# Nanobody replacements against a Psychrobacter OmpA family protein

The target was an OmpA family protein, possibly a single domain, from an unclassified Psychrobacter. The nanobody covered a surface made of an exposed strand, a helix with nonpolar and aromatic side chains, and a loop set among charged residues.

Target sequence: MIKLNPCCQIRRYYNLGDKPVTITGHTDNVGNPTANLALSNDRAEAVKQYLIGRNIDATRLSTTGKGDADPIASNDNEEGRTRNRRIEFTLEE

Starting nanobody: QVQLQESGGGLVQPGGSLRLSCAASGSISSDNIMGWYRQTPGNQRELVATIRSNGSRIYADSLKGRFTISRENAENTVYLQMNSLKPEDTAIYYCKYRAELFPFFSEAYWGQGTQVTVSS

Structure prediction before any mutation:
């Protein structure tokens, strides 16, 4: 389970603007792809709810999950898999 | 903030080649991932290829062998060489920049896209 304790830097980082932000969940390739997609969606939503609780305007925030479809590192070793288990913030125009 | 500028799209005949470029500017991390995604109407953007600043590459399985990604770190520019193009490669190609912010968190930015059309 991803620990969702607030990081002041994340809140501060996004408080300075009004641009829409898409919050995307990602997994490594271990386990069932359908379950990984659902997990990635759930994690993105949890982060959104955390930010709303910290007074980020809900209308700025959209969530999606990509499961293991968009890796940033190799899934062949634990270091890469750890990097792939992440939340990504995309600033929209 | 990071800005991305794509170029190199256009119209090409089946079997032809194109080379896309994407230059990143702004607050660029020394350890970043840049790459290409493509989108057809009514569909989600799909991964084409990415390359990390250290040269590590990831390609979509369906495109193996026809497309090559490369980068020039001194100018924060990535290239996608597309060979043996087929009509089904017709799409808007988007550049994406990503950098890790903290453990388990990253940020991303998209370019505006460049159209690739493969038509006889």
């Amino acid at each position: 389970m991803i620990k969702l304790n607030p990081c002041c830097q994340i809140r501060r980082y996004y408080n300075l603007g009004d641009k829409p932000v898409t919050i995307t969940g990602h997994t490594d390739n271990v386990g069932n792809p359908t379950a990984n997609l659902a997990l990635s969606n759930d994690r993105a939503e949890a982060v959104k709810q955390y930010l709303i609780g910290r007074n980020i305007d809900a209308t700025r925030l959209s969530t999606t999950g990509k499961g293991d479809a968009d890796p940033i590192a190799s899934n062949d070793n634990e270091e890469g898999r750890t990097r792939n288990r992440r939340i990504e913030f995309t600033l929209e125009e | 903030q990071v800005q991305l500028q794509e170029s190199g799209g256009g119209l090409v005949q089946p079997g032809g080649s194109l080379r896309l470029s994407c230059a990143a500017s702004g607050s660029i991390s020394s350890d970043n991932i840049m790459g290409w995604y493509r989108q057809t109407p009514g569909n989600q953007r799909e991964l084409v290829a990415t390359i990390r600043s250290n040269g590590s590459r990831i390609y979509a399985d369906s495109l193996k062998g026809r497309f090559t990604i490369s980068r020039e770190n001194a100018e924060n520019t990535v290239y996608l060489q597309m060979n043996s193009l087929k009509p089904e490669d017709t799409a808007i190609y988007y550049c994406k920049y990503r950098a890790e912010l903290f453990p388990f968190f990253s940020e991303a930015y998209w370019g505006q896209g460049t159209q690739v059309t493969v038509s006889s």

All structures and binding changes here came from computer modelling, and none was measured. Residues are numbered sequentially along each chain, without an antibody numbering scheme.

At the start, the binder's CDR3 paired backbone to backbone with the target strand at I87 and F89 and reached the helix at Q9, I10 and Y13. CDR1, CDR2 and the framework met the target loop from D70 to A73. Each trial made a replacement in the best design so far, and it was carried forward only if predicted binding improved.

Trial 1. When K96→R was made in the binder's CDR3, predicted binding went down. Lysine had formed salt bridges with target D70 and E88, whereas arginine kept only the one to D70. Binder E107 also lost its hydrogen bond to target Y13. The charge was unchanged, so the bulkier tip probably fitted less well between the acids.

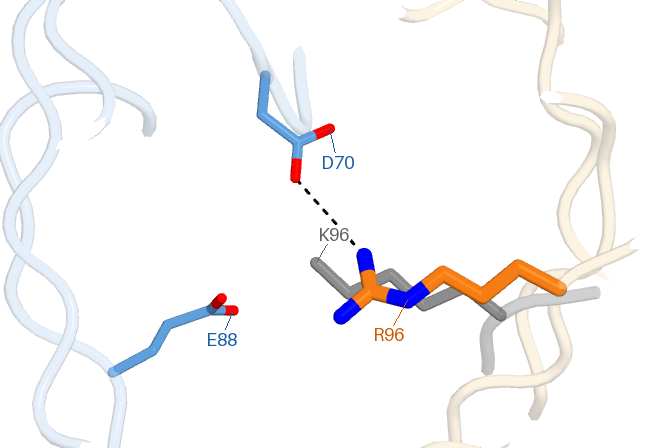
K96→R beside target D70 and E88, with the old side chain gray, the new one orange and target residues blue. Throughout, dashed lines are the polar contacts of just the one model drawn; the text counts only contacts that most of the models share.

Trial 2. Against the best design so far, I33→M in CDR1 was predicted to be far worse. Both side chains rested on target I72, but binder D31 and R98 lost salt bridges to target R83 and D70, and binder R52 lost its hydrogen bond to the I72 backbone. The compact, branched isoleucine may have held its neighbours in place better than flexible methionine.

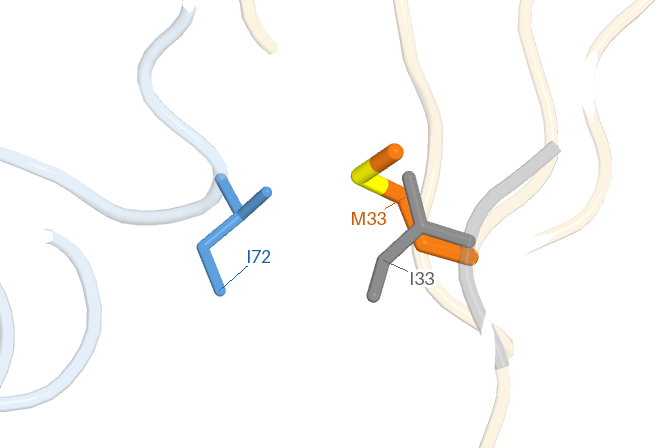
I33→M beside target I72.

Trial 3. It would seem that F105→R in CDR3 left predicted affinity far lower. Phenylalanine had nestled against target I10, I87 and F89, between helix and strand. The arginine variant could not be placed on the target reliably, so its contacts were unknown. A charge is probably costly in such a greasy site.

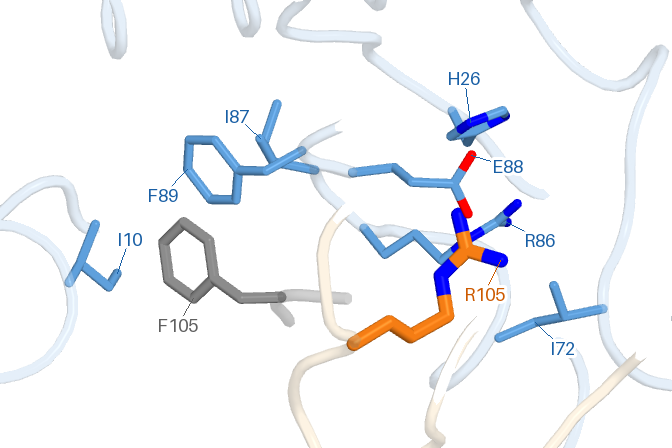
F105→R, laid onto the earlier design's pose, with target I10, I87 and F89 among the residues drawn.

Trial 4. E100→R, applied to CDR3, yielded a looser binder in the model. Glutamate had lain against target I72 and R83 and formed a salt bridge with the latter. Arginine instead put a positive charge near R83, and binder R52, I58 and S106 each lost a contact. Repulsion was a likely cause.

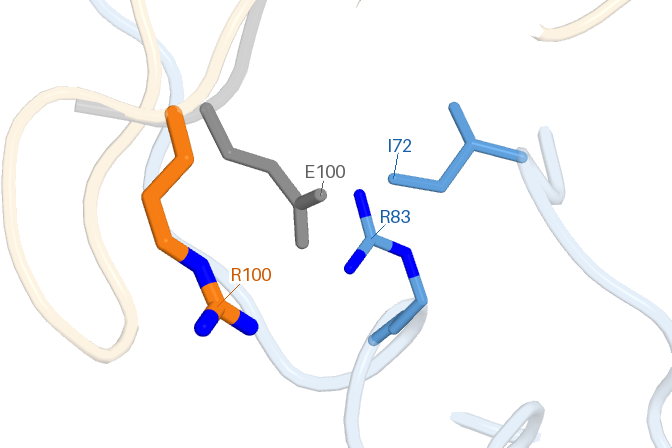
E100→R near target I72 and R83.

Trial 5. With F105→W, predicted binding fell sharply. Tryptophan kept the contacts with target I10, I87 and F89 and added I2, P6 and V47, while binder D31 lost its salt bridge to target R83. Touching more residues did not mean fitting better, and the larger ring may have crowded the site.

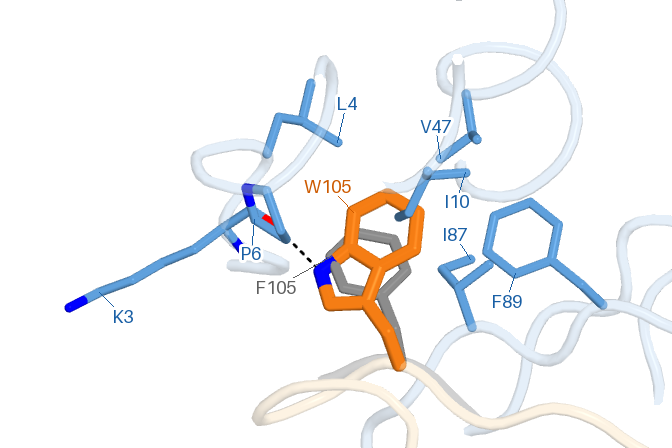
F105→W among target residues including P6, I10, V47, I87 and F89.

Trial 6. The model judged R52→K in CDR2 worse than the best design so far. Lysine lost arginine's hydrogen bond to the backbone of target I72 but still held a positive charge near target R83. Binder D31 and E100 also lost their salt bridges to R83. The replacement seemed to keep arginine's drawback without its benefit.

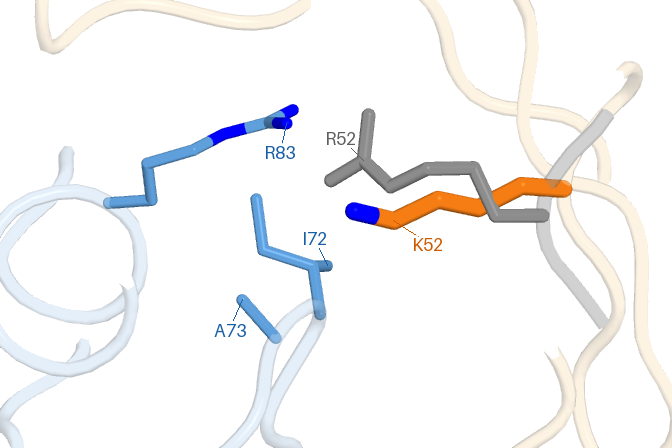
R52→K near target I72, A73 and R83.

Trial 7. R98→L in CDR3 appeared to leave predicted affinity higher. Arginine had formed salt bridges with target D70 and E88 and touched I72, but it also sat near the positive R86. Leucine simply lay against I72 and E88. Nearby contacts shifted: binder L47 met target P71 as I58 left it, D31 lost its salt bridge, and R52 traded its hydrogen bond for contact with target R83.

Salt bridges must repay the cost of stripping water from their charges, so a modest nonpolar side chain may have suited this spot better, with binder K96 still there to pair with the acids. This variant became the best design so far.

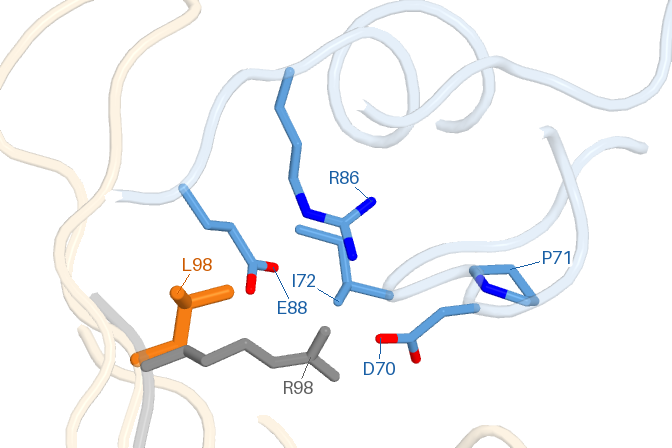
R98→L among target D70, P71, I72, R86 and E88.

Trial 8. R52→D yielded a binder predicted to be about equivalent to the best design so far. Aspartate turned the like-charge pairing with target R83 into a salt bridge, and binder E100 formed one there too. However, arginine's packing against R83 disappeared, as did a backbone hydrogen bond between binder R45 and target K66. Gains and losses may have cancelled.

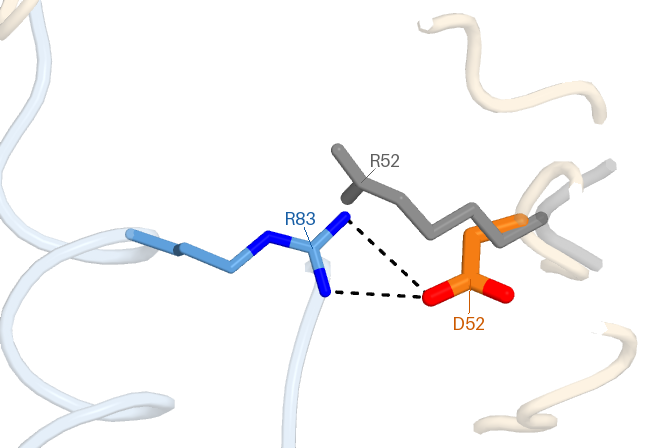
R52→D beside target R83.

Trial 9. When L98→Y was made, predicted binding dropped steeply. Tyrosine touched target I72 and E88, as leucine had, and also reached R86. Binder F102 and S106 gained contacts, while R45 lost its bond to target K66. These changes hardly explained so large a fall, though a broad, rigid ring may have been too bulky here.

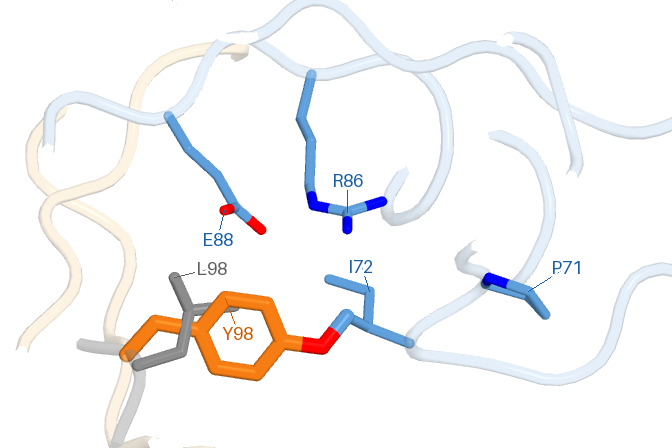
L98→Y among target P71, I72, R86 and E88.

Trial 10. Compared with the best design so far, F104→Y in CDR3 was predicted to be about the same. Either residue made a backbone hydrogen bond with target I87, and the added hydroxyl found no partner. Binder E100 gained a salt bridge to target R83, to no evident benefit.

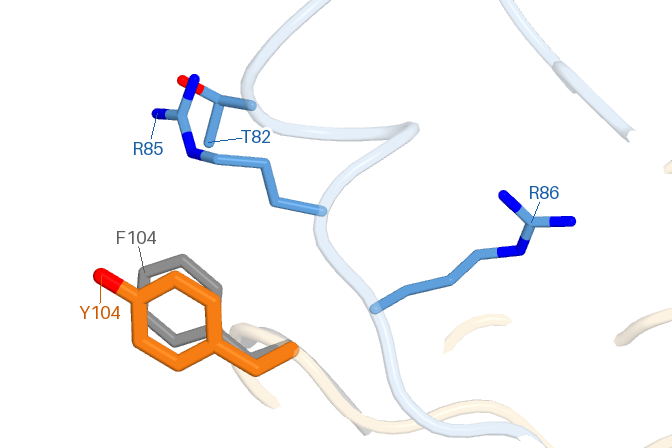
F104→Y near target T82, R85 and R86.

Trial 11. It would seem that F105→Q left predicted affinity lower. In the best design so far, phenylalanine touched target P6, I10, I87 and F89, but glutamine kept only I10. Binder F104 picked up a contact with target T82. Together with the arginine and tryptophan results, this suggested a site needing a nonpolar side chain of about phenylalanine's size.

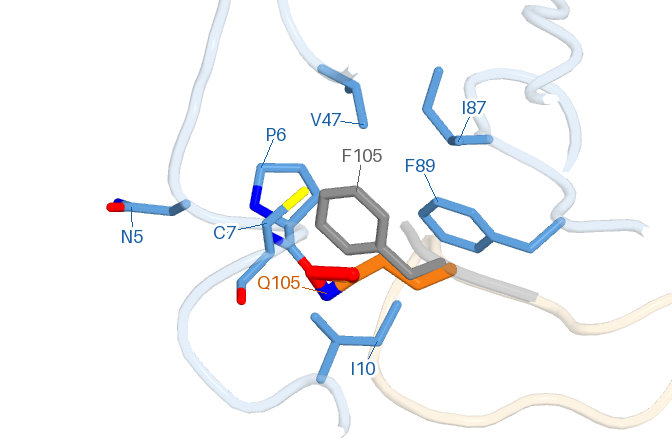
F105→Q among target residues including P6, I10, I87 and F89.

Trial 12. T50→W, applied to CDR2, gave a binder expected to hold the target more loosely. Threonine had only grazed target P71, whereas tryptophan hydrogen-bonded to its backbone and leaned on I72. Binder E100 gained its salt bridge, but framework residues R45 and L47 lost their hold on target K66 and P71. The large ring may have pushed the framework away from the loop.

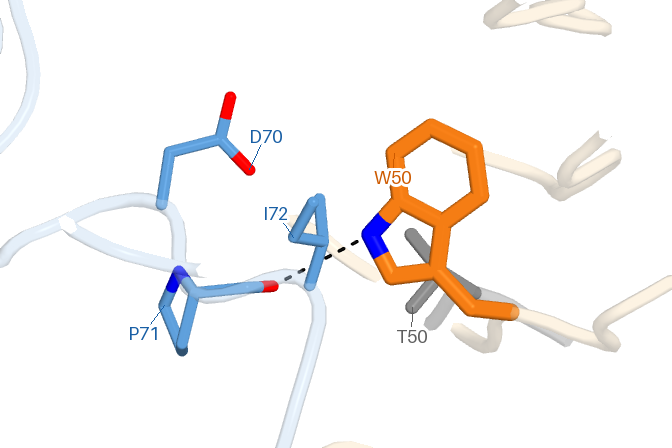
T50→W beside target D70, P71 and I72.

Trial 13. With F102→Y in CDR3, predicted binding stayed about where it was. Phenylalanine had touched target I10, while tyrosine made no lasting contact. Binder E100 again bridged to target R83. The contact with I10 was apparently worth little, or was offset.

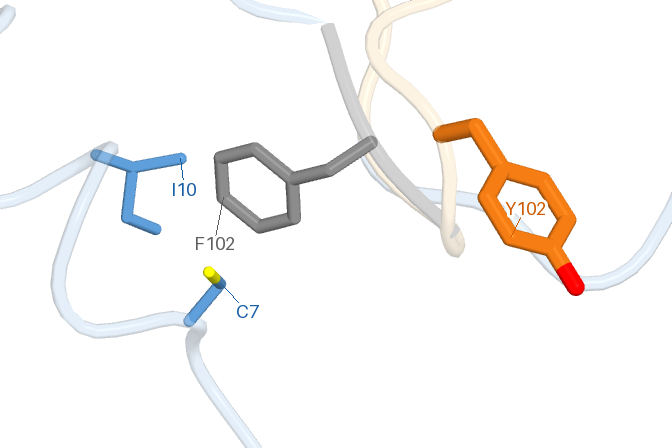
F102→Y near target C7 and I10.

Trial 14. The model rated F102→H roughly level with the best design so far. Histidine gave up target I10 and only brushed Q9, and the salt bridge from binder E100 to target R83 reappeared. A smaller, more polar ring thus seemed tolerable here too.

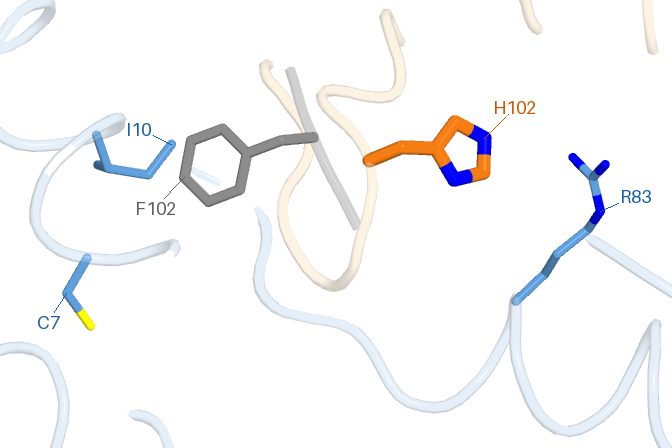
F102→H with target C7, I10 and R83.

Trial 15. Y109→L in CDR3 appeared to leave predicted affinity essentially unchanged. Tyrosine had made only glancing contact with target Y13, and leucine had no stable partner. This position probably lay too near the rim of the interface to matter much.

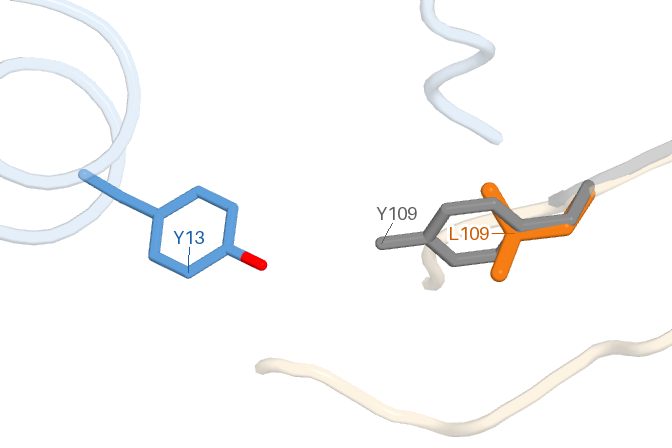
Y109→L near target Y13.

Trial 16. E107→L in CDR3 yielded a binder of about equal predicted strength. Glutamate had rested on target Y13 and hydrogen-bonded to it. Leucine settled against target F89 instead, and binder E100 gained its salt bridge to target R83. A polar contact seemed to have been traded for a nonpolar one of similar value.

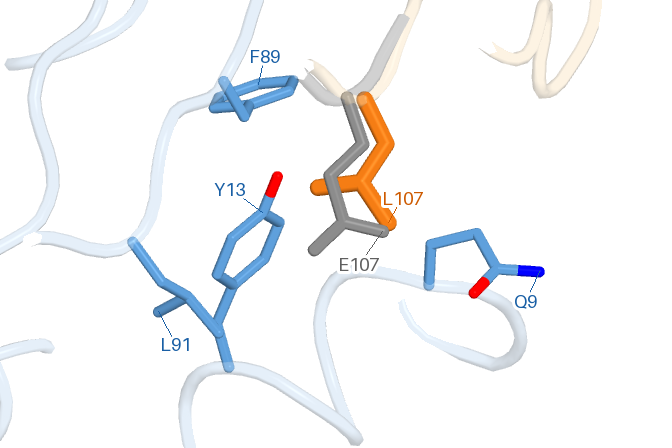
E107→L among target Q9, Y13, F89 and L91.

Trial 17. When L101→Y was made in CDR3, predicted binding went down. Leucine had scarcely reached target F89, while tyrosine lay against Q9 and R12 and hydrogen-bonded to R12. Binder S106 gained contact with target E88, but E107 lost its hydrogen bond to target Y13. That loss alone was an unconvincing explanation, since the previous trial had tolerated it.

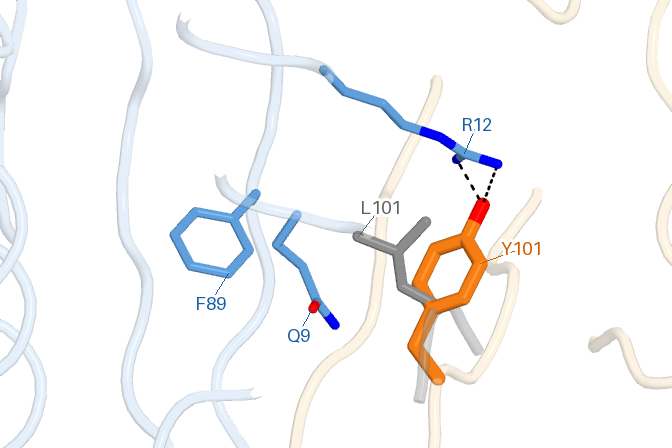
L101→Y near target Q9, R12 and F89.

Trial 18. Against the best design so far, F104→G was predicted to be better. Glycine kept the backbone hydrogen bond with target I87 despite having no side chain. Binder I58 regained target P71, and E107 added a hydrogen bond to target Y14. Shedding a ring with no steady partner, or freeing the backbone, may have let CDR3 settle more comfortably. This variant became the best design so far.

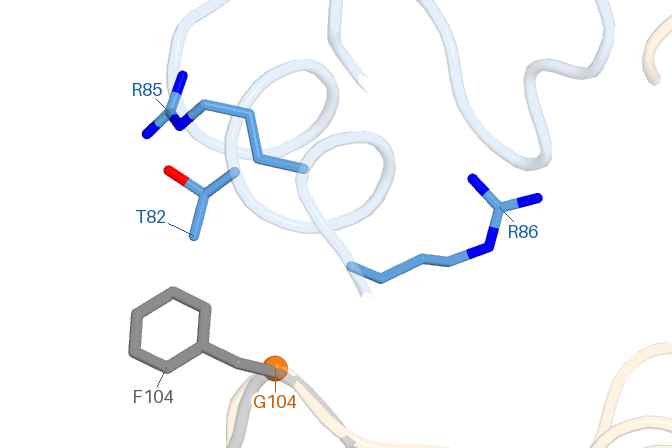
F104→G near target T82, R85 and R86.

Trial 19. It would seem that F102→H, now tried alongside G104, left predicted affinity about where it was. Phenylalanine had touched target C7, Q9 and I10, whereas histidine rested on P6 and hydrogen-bonded to Q9. Binder I58 lost target P71. Once again the position accepted a different ring without clear gain.

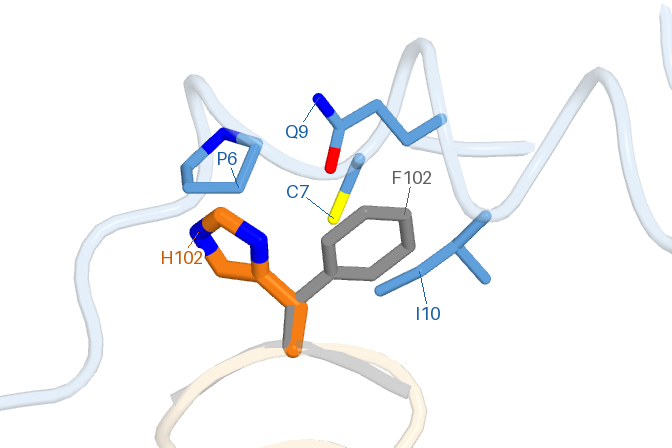
F102→H among target P6, C7, Q9 and I10.

The best design overall carried R98→L/F104→G. It was predicted to bind far better than the starting nanobody, and its interface was modelled with confidence.

Final nanobody: QVQLQESGGGLVQPGGSLRLSCAASGSISSDNIMGWYRQTPGNQRELVATIRSNGSRIYADSLKGRFTISRENAENTVYLQMNSLKPEDTAIYYCKYLAELFPGFSEAYWGQGTQVTVSS

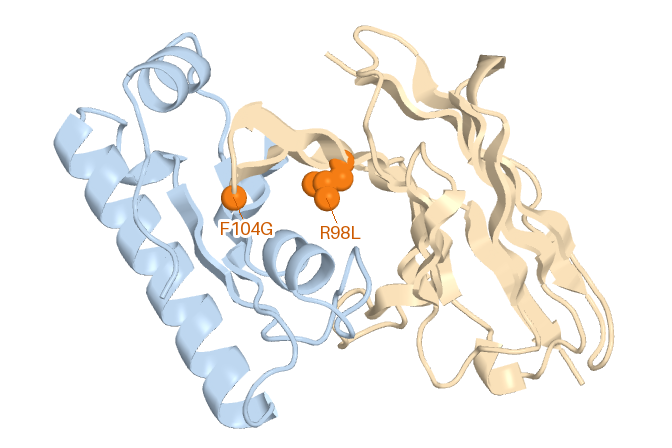
The final complex, with the target pale blue, the binder pale orange and the side chains that differ from the start as orange spheres.

The predictions favored a binder that paired its backbone with target I87 and F89 through positions 104, 106 and 108, with glycine preferred to an aromatic ring at 104. Phenylalanine at 105 anchored it against target I10, I87 and F89, and the charged, polar and larger alternatives all fared worse. Around the target loop, they favored isoleucine at 33 and leucine at 98 against I72, with lysine at 96 reaching both D70 and E88. Binder positions 102, 107 and 109 tolerated the replacements tried, and 52 accepted aspartate once L98 was present.

The predictions disfavored bulky aromatics at binder positions 50, 98 and 101, arginine at 100 near target R83, and even the conservative K96→R, I33→M and R52→K. Overall, they favored side chains that fitted the available space over those that merely added contacts.